Client: The target is an F-box domain-containing protein from rosids: MTSFQQSSKAQTNPTAPPPCLPPLVSPVFRSAADSDTIWGKFLPSDCYDIISNASSSSSSKLLTSSMSKTQLYFHLCKNPIIIDNGTMSFGLDKATGKKCYMLGARRLSIAWANTPRYWRWKRVPESRFSEVAELKEVWWLDVKGTIETKILSPNTTYVAYLVYKFSSSRYGFEKKPVDLHVELGESDAGRTFRIFLDPSANIPQFSREREDGWMEVKLGEFFNEHGDDGKATCSLREVDNYTLKKGLIIEGIDIRPKDSR

The starting design is a 77-residue minibinder: MKYSKEYLQKKIEKYKKKNKKRLKRLRKRARKNGDTKALKFADWFEDDLEEAEENDDLEDALNAAQMIYVLIKRYFK

In silico complex, binder last:
């Protein structure tokens, strides 16, 4: 908190809002009220509306009644909340306060998702969601997620990441690449990347390990100017081969500002 | 993106029409050549199409119709 004060002289004029500064560059603050005013400006204007959509009313009450705006800001940076009947999570990018969302696997359009011989839905302790999708076996892999641009932060380049891992029975993802793609409405068709999801393939790594033990790979990026472009559609596909694929476990699609941590 | 029921039905019928004659040819040639793998895939995918249609799962019915199309395309290449 003390590292976020703009300057000691600017802070001694309390009748005007303090200037907006990035959280990483601040003088020492003189009071908790000044710090809360500054960090409150970084909260999205609809933040409390989003929190009211939380899947747990006790979580919603804790966040709104028991935290200062400063506490809420940093809490949402570290602890995304579950919203929309458990199918999404919401958090904030620490450096900018911009919105971050993850689409849980149950929110995705997964070919054959409700056919148990192809996909198994299970709970794992390392996921924020109640269910993740485990691929038993398919050769028709077709996964899509969409997000309305109007709920995203304006003037922001977003990157979508597939969040996944492999079970010990994994097969096929080292033999054929998959197609990764993001498009924005009908106006930006995007670019397709072909990559191997299994890091044991002899191809340079596009996947990286997250702090929570899941892997992630970039699906693509898109620019959100004002939320007028409808939906961003993120996809993962491998549908052109007889290659049997097994053991992919999907947590979801993480959508966050470019260069976020 | 979610498509309308009518759009999905139209696309399913388009693929079924495309597949009809060539799937017959595939089965005939596969039987003649003893290609049991191609015959098994053809049976599985048609069963998947039927099951998806019975369950009114038009997205998976379209997936199954496309799976048959890809099987045919690869078999005759």
């Amino acid at each position: 908190m003390t590292s976020f004060q703009q300057s000691s002289k600017a802070q001694t004029n309390p009748t005007a809002p303090p200037p907006c500064l990035p959280p990483l560059v601040s003088p020492v603050f003189r009071s908790a009220a000044d710090s809360d005013t500054i960090w409150g400006k970084f909260l999205p204007s609809d933040c409390y509306d989003i929190i009211s959509n939380a899947s747990s009313s006790s979580s919603s009450k804790l966040l709104t009644s028991s935290m200062s705006k400063t506490q809420l800001y940093f809490h949402l940076c570290k602890n995304p909340i579950i919203i929309d009947n458990g199918t999404m999570s919401f958090g904030l990018d620490k450096a900018t306060g911009k919105k971050c969302y993850m689409l849980g696997a149950r929110r995705l359009s997964i070919a054959w998702a409700n056919t148990p011989r192809y996909w198994r839905w299970k709970r794992v302790p390392e996921s924020r969601f109640s269910e993740v999708a485990e691929l038993k076996e398919v050769w028709w892999l077709d996964v899509k997620g969409t997000i309305e641009t109007k709920i995203l932060s304006p003037n922001t380049t977003y990157v979508a990441y597939l969040v996944y891992k492999f079970s010990s029975s994994r097969y096929g993802f080292e033999k054929k690449p998959v197609d990764l793609h993001v498009e924005l409405g009908e106006s930006d068709a995007g670019r397709t990347f072909r990559i191997f999801l299994d890091p044991s393939a002899n191809i340079p790594q596009f996947s990286r390990e997250r702090e929570d033990g899941w892997m992630e790979v970039k699906l693509g990026e898109f620019f959100n100017e004002h939320g007028d472009d409808g939906k961003a559609t993120c996809s993962l596909r491998e549908v052109d081969n007889y290659t049997l694929k097994k053991g992919l476990i999907i947590e979801g699609i993480d959508i966050r500002p470019k260069d976020s941590r | 993106m979610k498509y309308s029921k009518e759009y999905l039905q139209k696309k399913i019928e388009k693929y079924k029409k495309k597949n009809k004659k060539r799937l017959k040819r595939l089965r005939k040639r596969a039987r003649k050549n003893g290609d049991t793998k191609a015959l098994k895939f053809a049976d599985w995918f048609e069963d998947d199409l039927e099951e998806a249609e019975e369950n009114d799962d038009l997205e998976d019915a379209l997936n199954a119709a496309q799976m048959i199309y890809v099987l045919i395309k690869r078999y005759f290449k």

Where do they meet?

Consultant: On target loops bearing the aromatic residues Trp112, Tyr118, Trp139, Trp140 and Tyr242, along with Ala111, Arg117, Glu137, Val239, Asp240 and Asn241. The binder faces them with helices 2 and 3. All structures and outcomes here are computed predictions about the interface, not measurements.

Client: Round 1 is Arg74Tyr. In helix 3, the arginine hydrogen-bonds to the target's Asp240 backbone and rests against Tyr242. What happens?

Consultant: A large predicted loss, with no reliable placement of the binder. A rigid ring probably cannot reproduce arginine's flexible, charged reach.

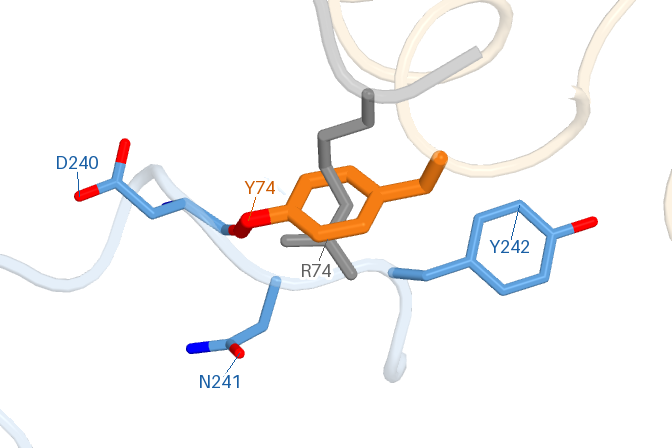
Arg74Tyr beside target Asp240, Asn241 and Tyr242, with the old side chain gray, the new one orange and target residues blue. Only one of the repeated predictions is pictured each time, with dashes for its possible hydrogen bonds; the text follows the consensus of the predictions, so the two can differ.

Client: Round 2 tries Met67Tyr, also in helix 3, where methionine lies against the target's Trp139 and Trp140.

Consultant: It ranks far lower, and the binding position becomes uncertain. Methionine can bend around these rings, whereas tyrosine may be too bulky.

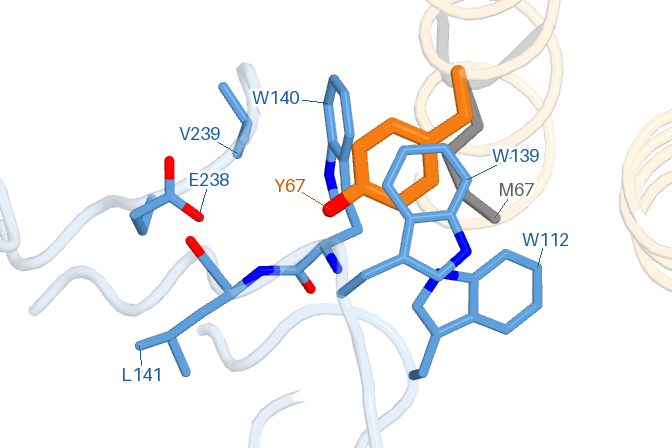
Met67Tyr, overlaid on the earlier pose, near target Trp112, Trp139 and Trp140.

Client: Round 3 pairs Glu51Lys with Gln66Leu. Glu51, in helix 2, forms a salt bridge with target Arg117, and Gln66 touches Trp140.

Consultant: The calculation strongly disfavors the pair and finds no convincing arrangement. Lysine could repel Arg117, but either substitution might be responsible.

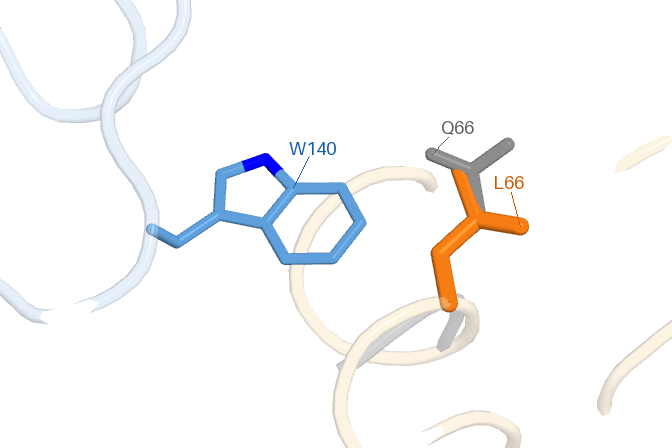
Gln66Leu, overlaid on the earlier pose, beside target Trp140.

Client: What about Trp44Arg in round 4? This helix 2 tryptophan has no consistent target contact.

Consultant: It ranks higher and becomes the best design so far. Arg44 forms a salt bridge with target Glu137 and lies against Trp139. Arginine likely suits this spot by offering both a complementary charge and a long side chain for packing.

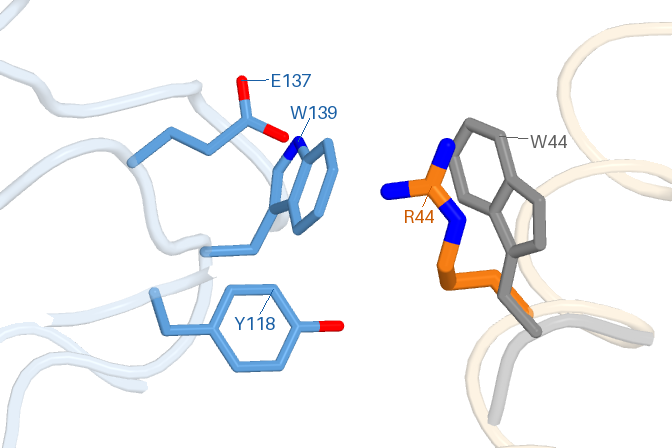
Trp44Arg with target Tyr118, Glu137 and Trp139.

Client: Round 5 adds Asn63Arg and Gln66Lys. Both original helix 3 residues contact target Trp140, and Asn63 also meets Trp112.

Consultant: The predicted effect is negative. Arg63 touches Ala111 and Trp140, while Lys66 only grazes Trp140. The binder's Met67 reaches Asn241, but Phe41 loses Tyr242 and Arg74 loses its bond to Asp240. The longer side chains may shift the whole binder.

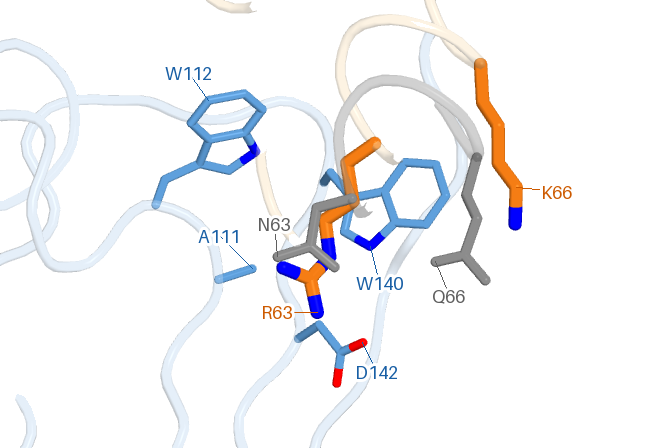
Asn63Arg and Gln66Lys near target Ala111, Trp112, Trp140 and Asp142.

Client: Round 6 combines Phe45Ala and Asn63Glu. Phe45, in helix 2, sits against target Trp139, and Asn63 against Trp112 and Trp140.

Consultant: This is predicted to impair binding severely, leaving no dependable pose. Removing an aromatic contact and putting an acid among tryptophans are both plausible causes.

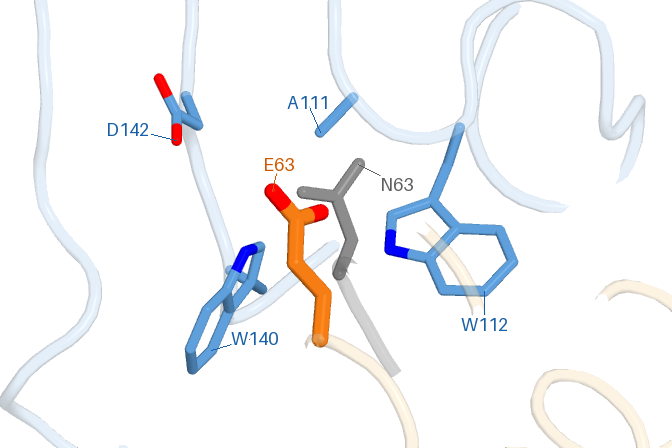
Asn63Glu near target Ala111, Trp112, Trp140 and Asp142.

Client: And Gln9Glu in round 7? Gln9 is in helix 1, without any lasting target contact.

Consultant: The ranking is essentially unchanged, so the substitution is not kept. Glu9 also stays clear of the target, probably too distant to matter.

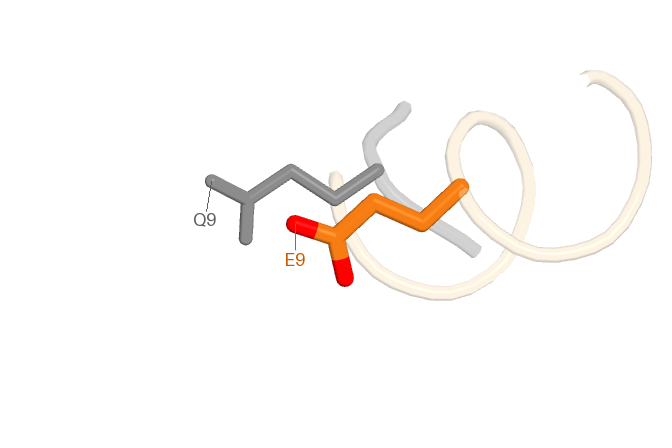
Gln9Glu, with no target residue close enough to draw.

Client: Round 8 brings Glu51Tyr and Arg74Phe. Glu51 pairs with target Arg117, while Arg74 touches Asp240 and bonds to its backbone.

Consultant: The pair ranks far lower, with no trustworthy complex. Neither ring can reproduce the original polar interaction, which may explain it, though their effects cannot be separated.

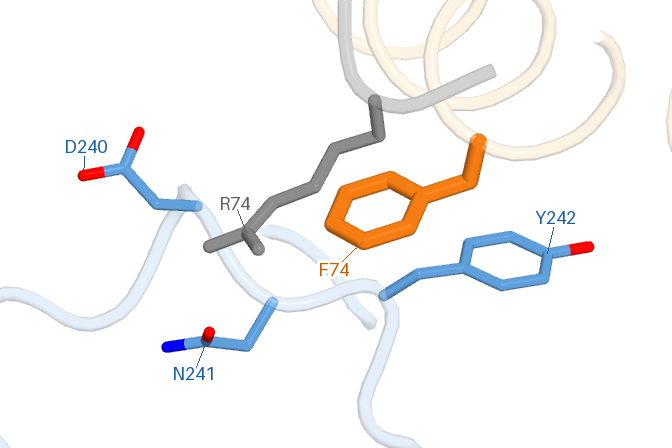
Arg74Phe beside target Asp240, Asn241 and Tyr242.

Client: Round 9 is Asp60Ser with Asn63Asp. In helix 3, Asp60 lies against target Trp112 and hydrogen-bonds to its backbone, while Asn63 contacts Trp112 and Trp140.

Consultant: The predicted loss is large, and the binder's placement is unresolved. Serine may be too short, or aspartate unwelcome beside the rings.

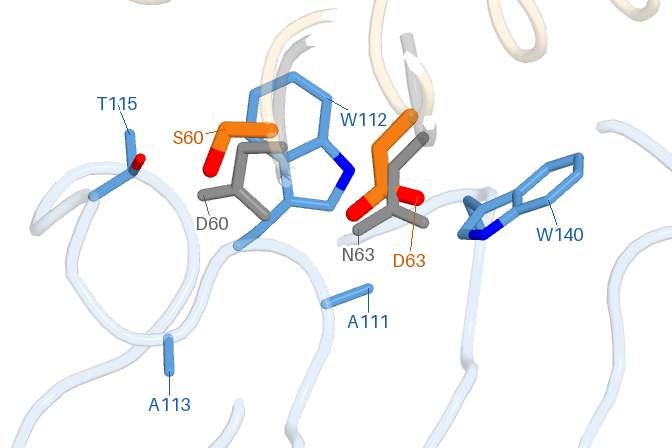
Asp60Ser and Asn63Asp near target Ala111, Trp112 and Trp140.

Client: Round 10 makes Asp60Asn alone, at that same contact with the target's Trp112 and its backbone.

Consultant: A large predicted gain makes this the best design so far, with Arg44 retained. Asn60 preserves both interactions, and the binder's Arg74 gains a hydrogen bond to Asn241. The local contacts alone don't explain the gain, but a neutral amide may be easier to bury against Trp112 than a charge.

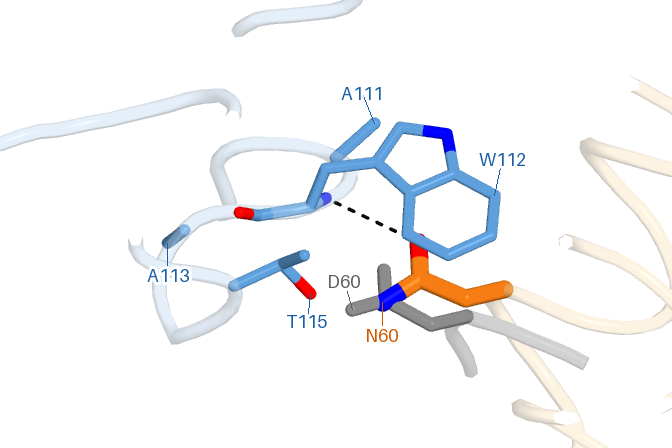
Asp60Asn with target Ala111, Trp112, Ala113 and Thr115.

Client: Round 11 is Ala64Gly. This helix 3 alanine nestles against target Trp112.

Consultant: It is strongly disfavored by the calculation. Gly64 hardly reaches Trp112, although the binder's Met67 now touches that ring. Losing the methyl group probably leaves a gap, and glycine may also loosen the helix.

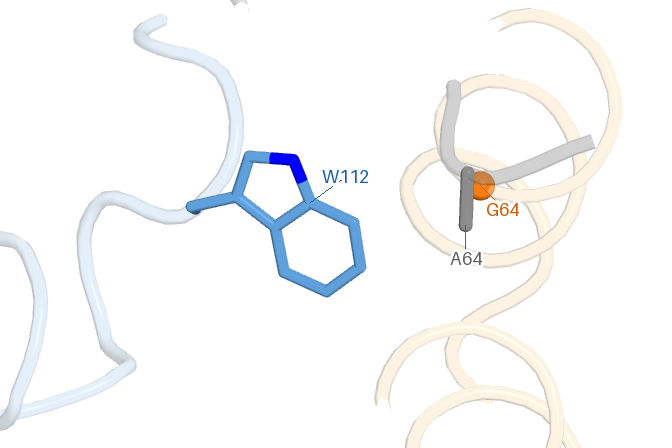
Ala64Gly beside target Trp112.

Client: In round 12 we have Glu51Arg and Leu71Asn. Glu51 has its salt bridge to target Arg117, and Leu71, in helix 3, leans on Tyr242.

Consultant: Together they rank far lower. Asn71 hydrogen-bonds to Tyr242, but Arg51 finds no stable partner. The binder's Met67 also loses Trp140, and Val70 and Arg74 lose their packing and hydrogen bond, respectively, with Asp240. The new bond apparently cannot offset the lost charge pairing and packing.

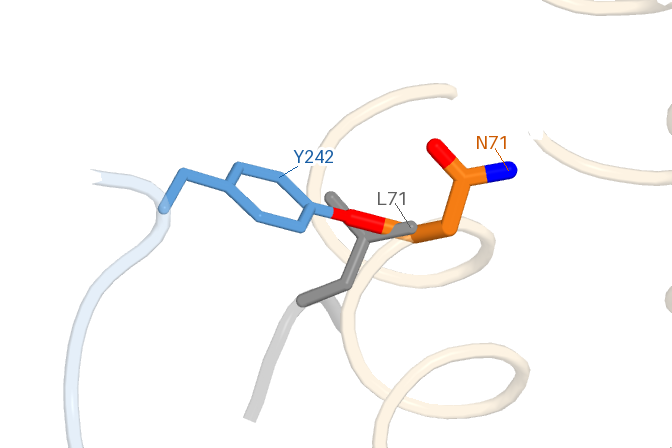
Leu71Asn beside target Tyr242.

Client: Round 13 takes Asn63Asp by itself. Asn63 currently touches target Trp140 and hydrogen-bonds to it.

Consultant: The predicted effect is strongly negative, and no pose is credible. Aspartate is nearly the same shape, so its charge or lack of a hydrogen-bond donor is the likely problem. It may also have contributed in round 9.

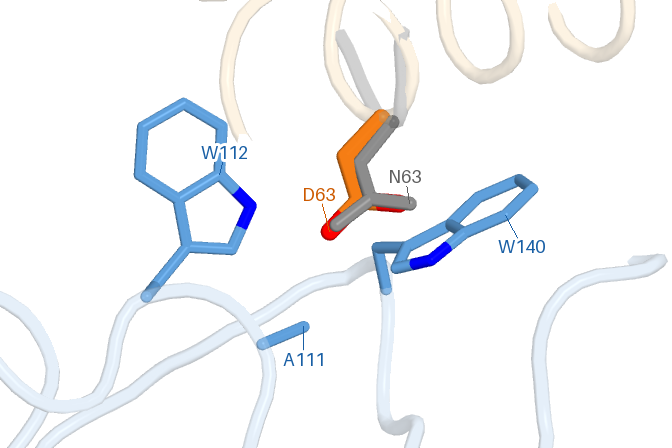
Asn63Asp, overlaid on the earlier pose, near target Ala111, Trp112 and Trp140.

Client: Round 14 combines Phe41Leu and Arg74Lys. Phe41, in helix 2, contacts target Trp139 and Tyr242. Arg74 touches Tyr242 and hydrogen-bonds to Asn241 and the Asp240 backbone.

Consultant: This is predicted to improve binding, and both join the best design so far. Leu41 keeps both aromatic neighbors. Lys74 gives up the Asp240 bond, but still bonds to Asn241 and lies against it and Tyr242. Slimmer side chains of similar character may fit more comfortably, though neither can be credited alone.

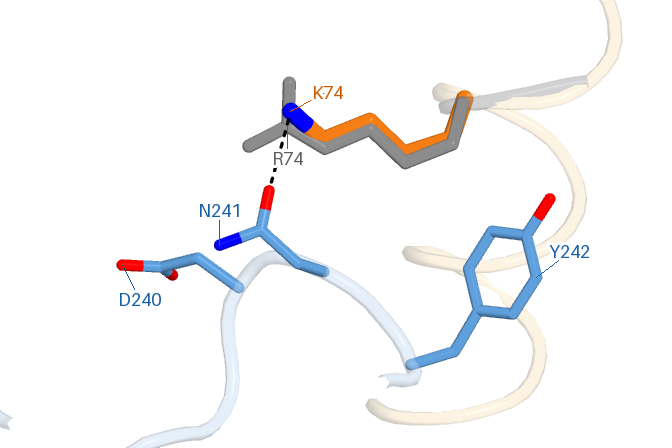
Arg74Lys with target Asp240, Asn241 and Tyr242.

Client: How does Lys37Tyr fare in round 15? The lysine, in helix 2, makes no persistent contact with the target.

Consultant: It ranks about level, so Lys37 stays. Tyr37 hydrogen-bonds to target Trp139 and touches Tyr242. Why these added contacts bring no predicted benefit is unclear.

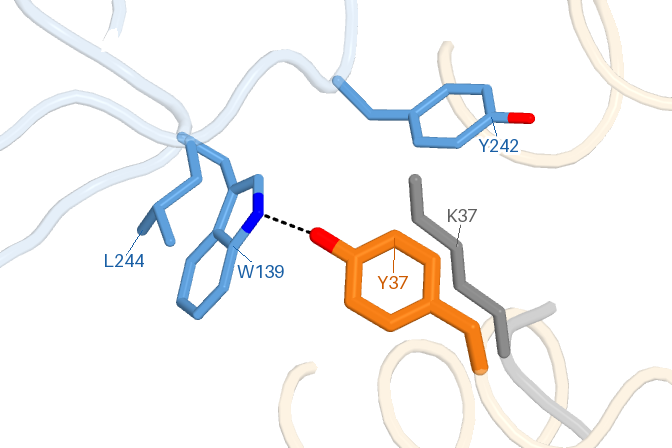
Lys37Tyr near target Trp139, Tyr242 and Leu244.

Client: Round 16 pairs Leu41Ile with Asn63Asp. Leu41 meets target Trp139 and Tyr242, and Asn63 rests on Trp140 and hydrogen-bonds to it.

Consultant: The result is a large predicted loss. Ile41 keeps only Trp139, and Asp63 touches Trp112 instead of Trp140. The binder's Met67 trades Trp139 and Tyr242 for Trp112, while Lys74 stops packing against Asn241. Given round 13, aspartate is the likelier cause, though isoleucine may contribute.

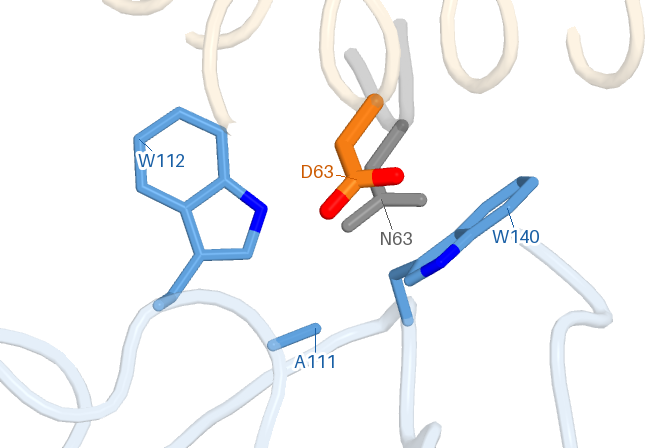
Asn63Asp near target Ala111, Trp112 and Trp140.

Client: Which design is best overall?

Consultant: The round 14 design, carrying Phe41Leu, Trp44Arg, Asp60Asn and Arg74Lys. It ranks far higher than the start, with a confidently predicted interface: MKYSKEYLQKKIEKYKKKNKKRLKRLRKRARKNGDTKALKLADRFEDDLEEAEENDDLENALNAAQMIYVLIKKYFK

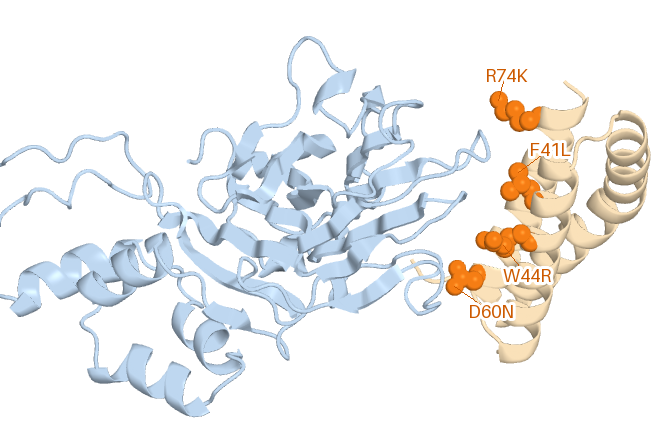
The final complex, with the target pale blue, the binder pale orange and side chains differing from the start as orange spheres.

Client: So what does this target want from a binder?

Consultant: The predictions favor close, nonpolar packing on its aromatic loops: binder Leu41 and Phe45 on Trp139, Ala64 on Trp112, Leu71 on Tyr242, and a flexible Met67 spanning Trp139, Trp140 and Tyr242. They favor neutral amides at binder positions 60 and 63, hydrogen-bonding to the Trp112 backbone and Trp140.

Complementary charges complete the modelled interface: binder Arg44 pairs with Glu137, and Asp48 and Glu51 with Arg117, although Asp48 is never varied. Position 74 appears to suit a flexible, positive side chain that can bond to the Asp240–Asn241 loop.

The predictions argue against acids at 60 or 63, glycine at 64, and aromatic rings at 67 or 74. Replacing Glu51 also looks risky, though that evidence comes only from paired substitutions.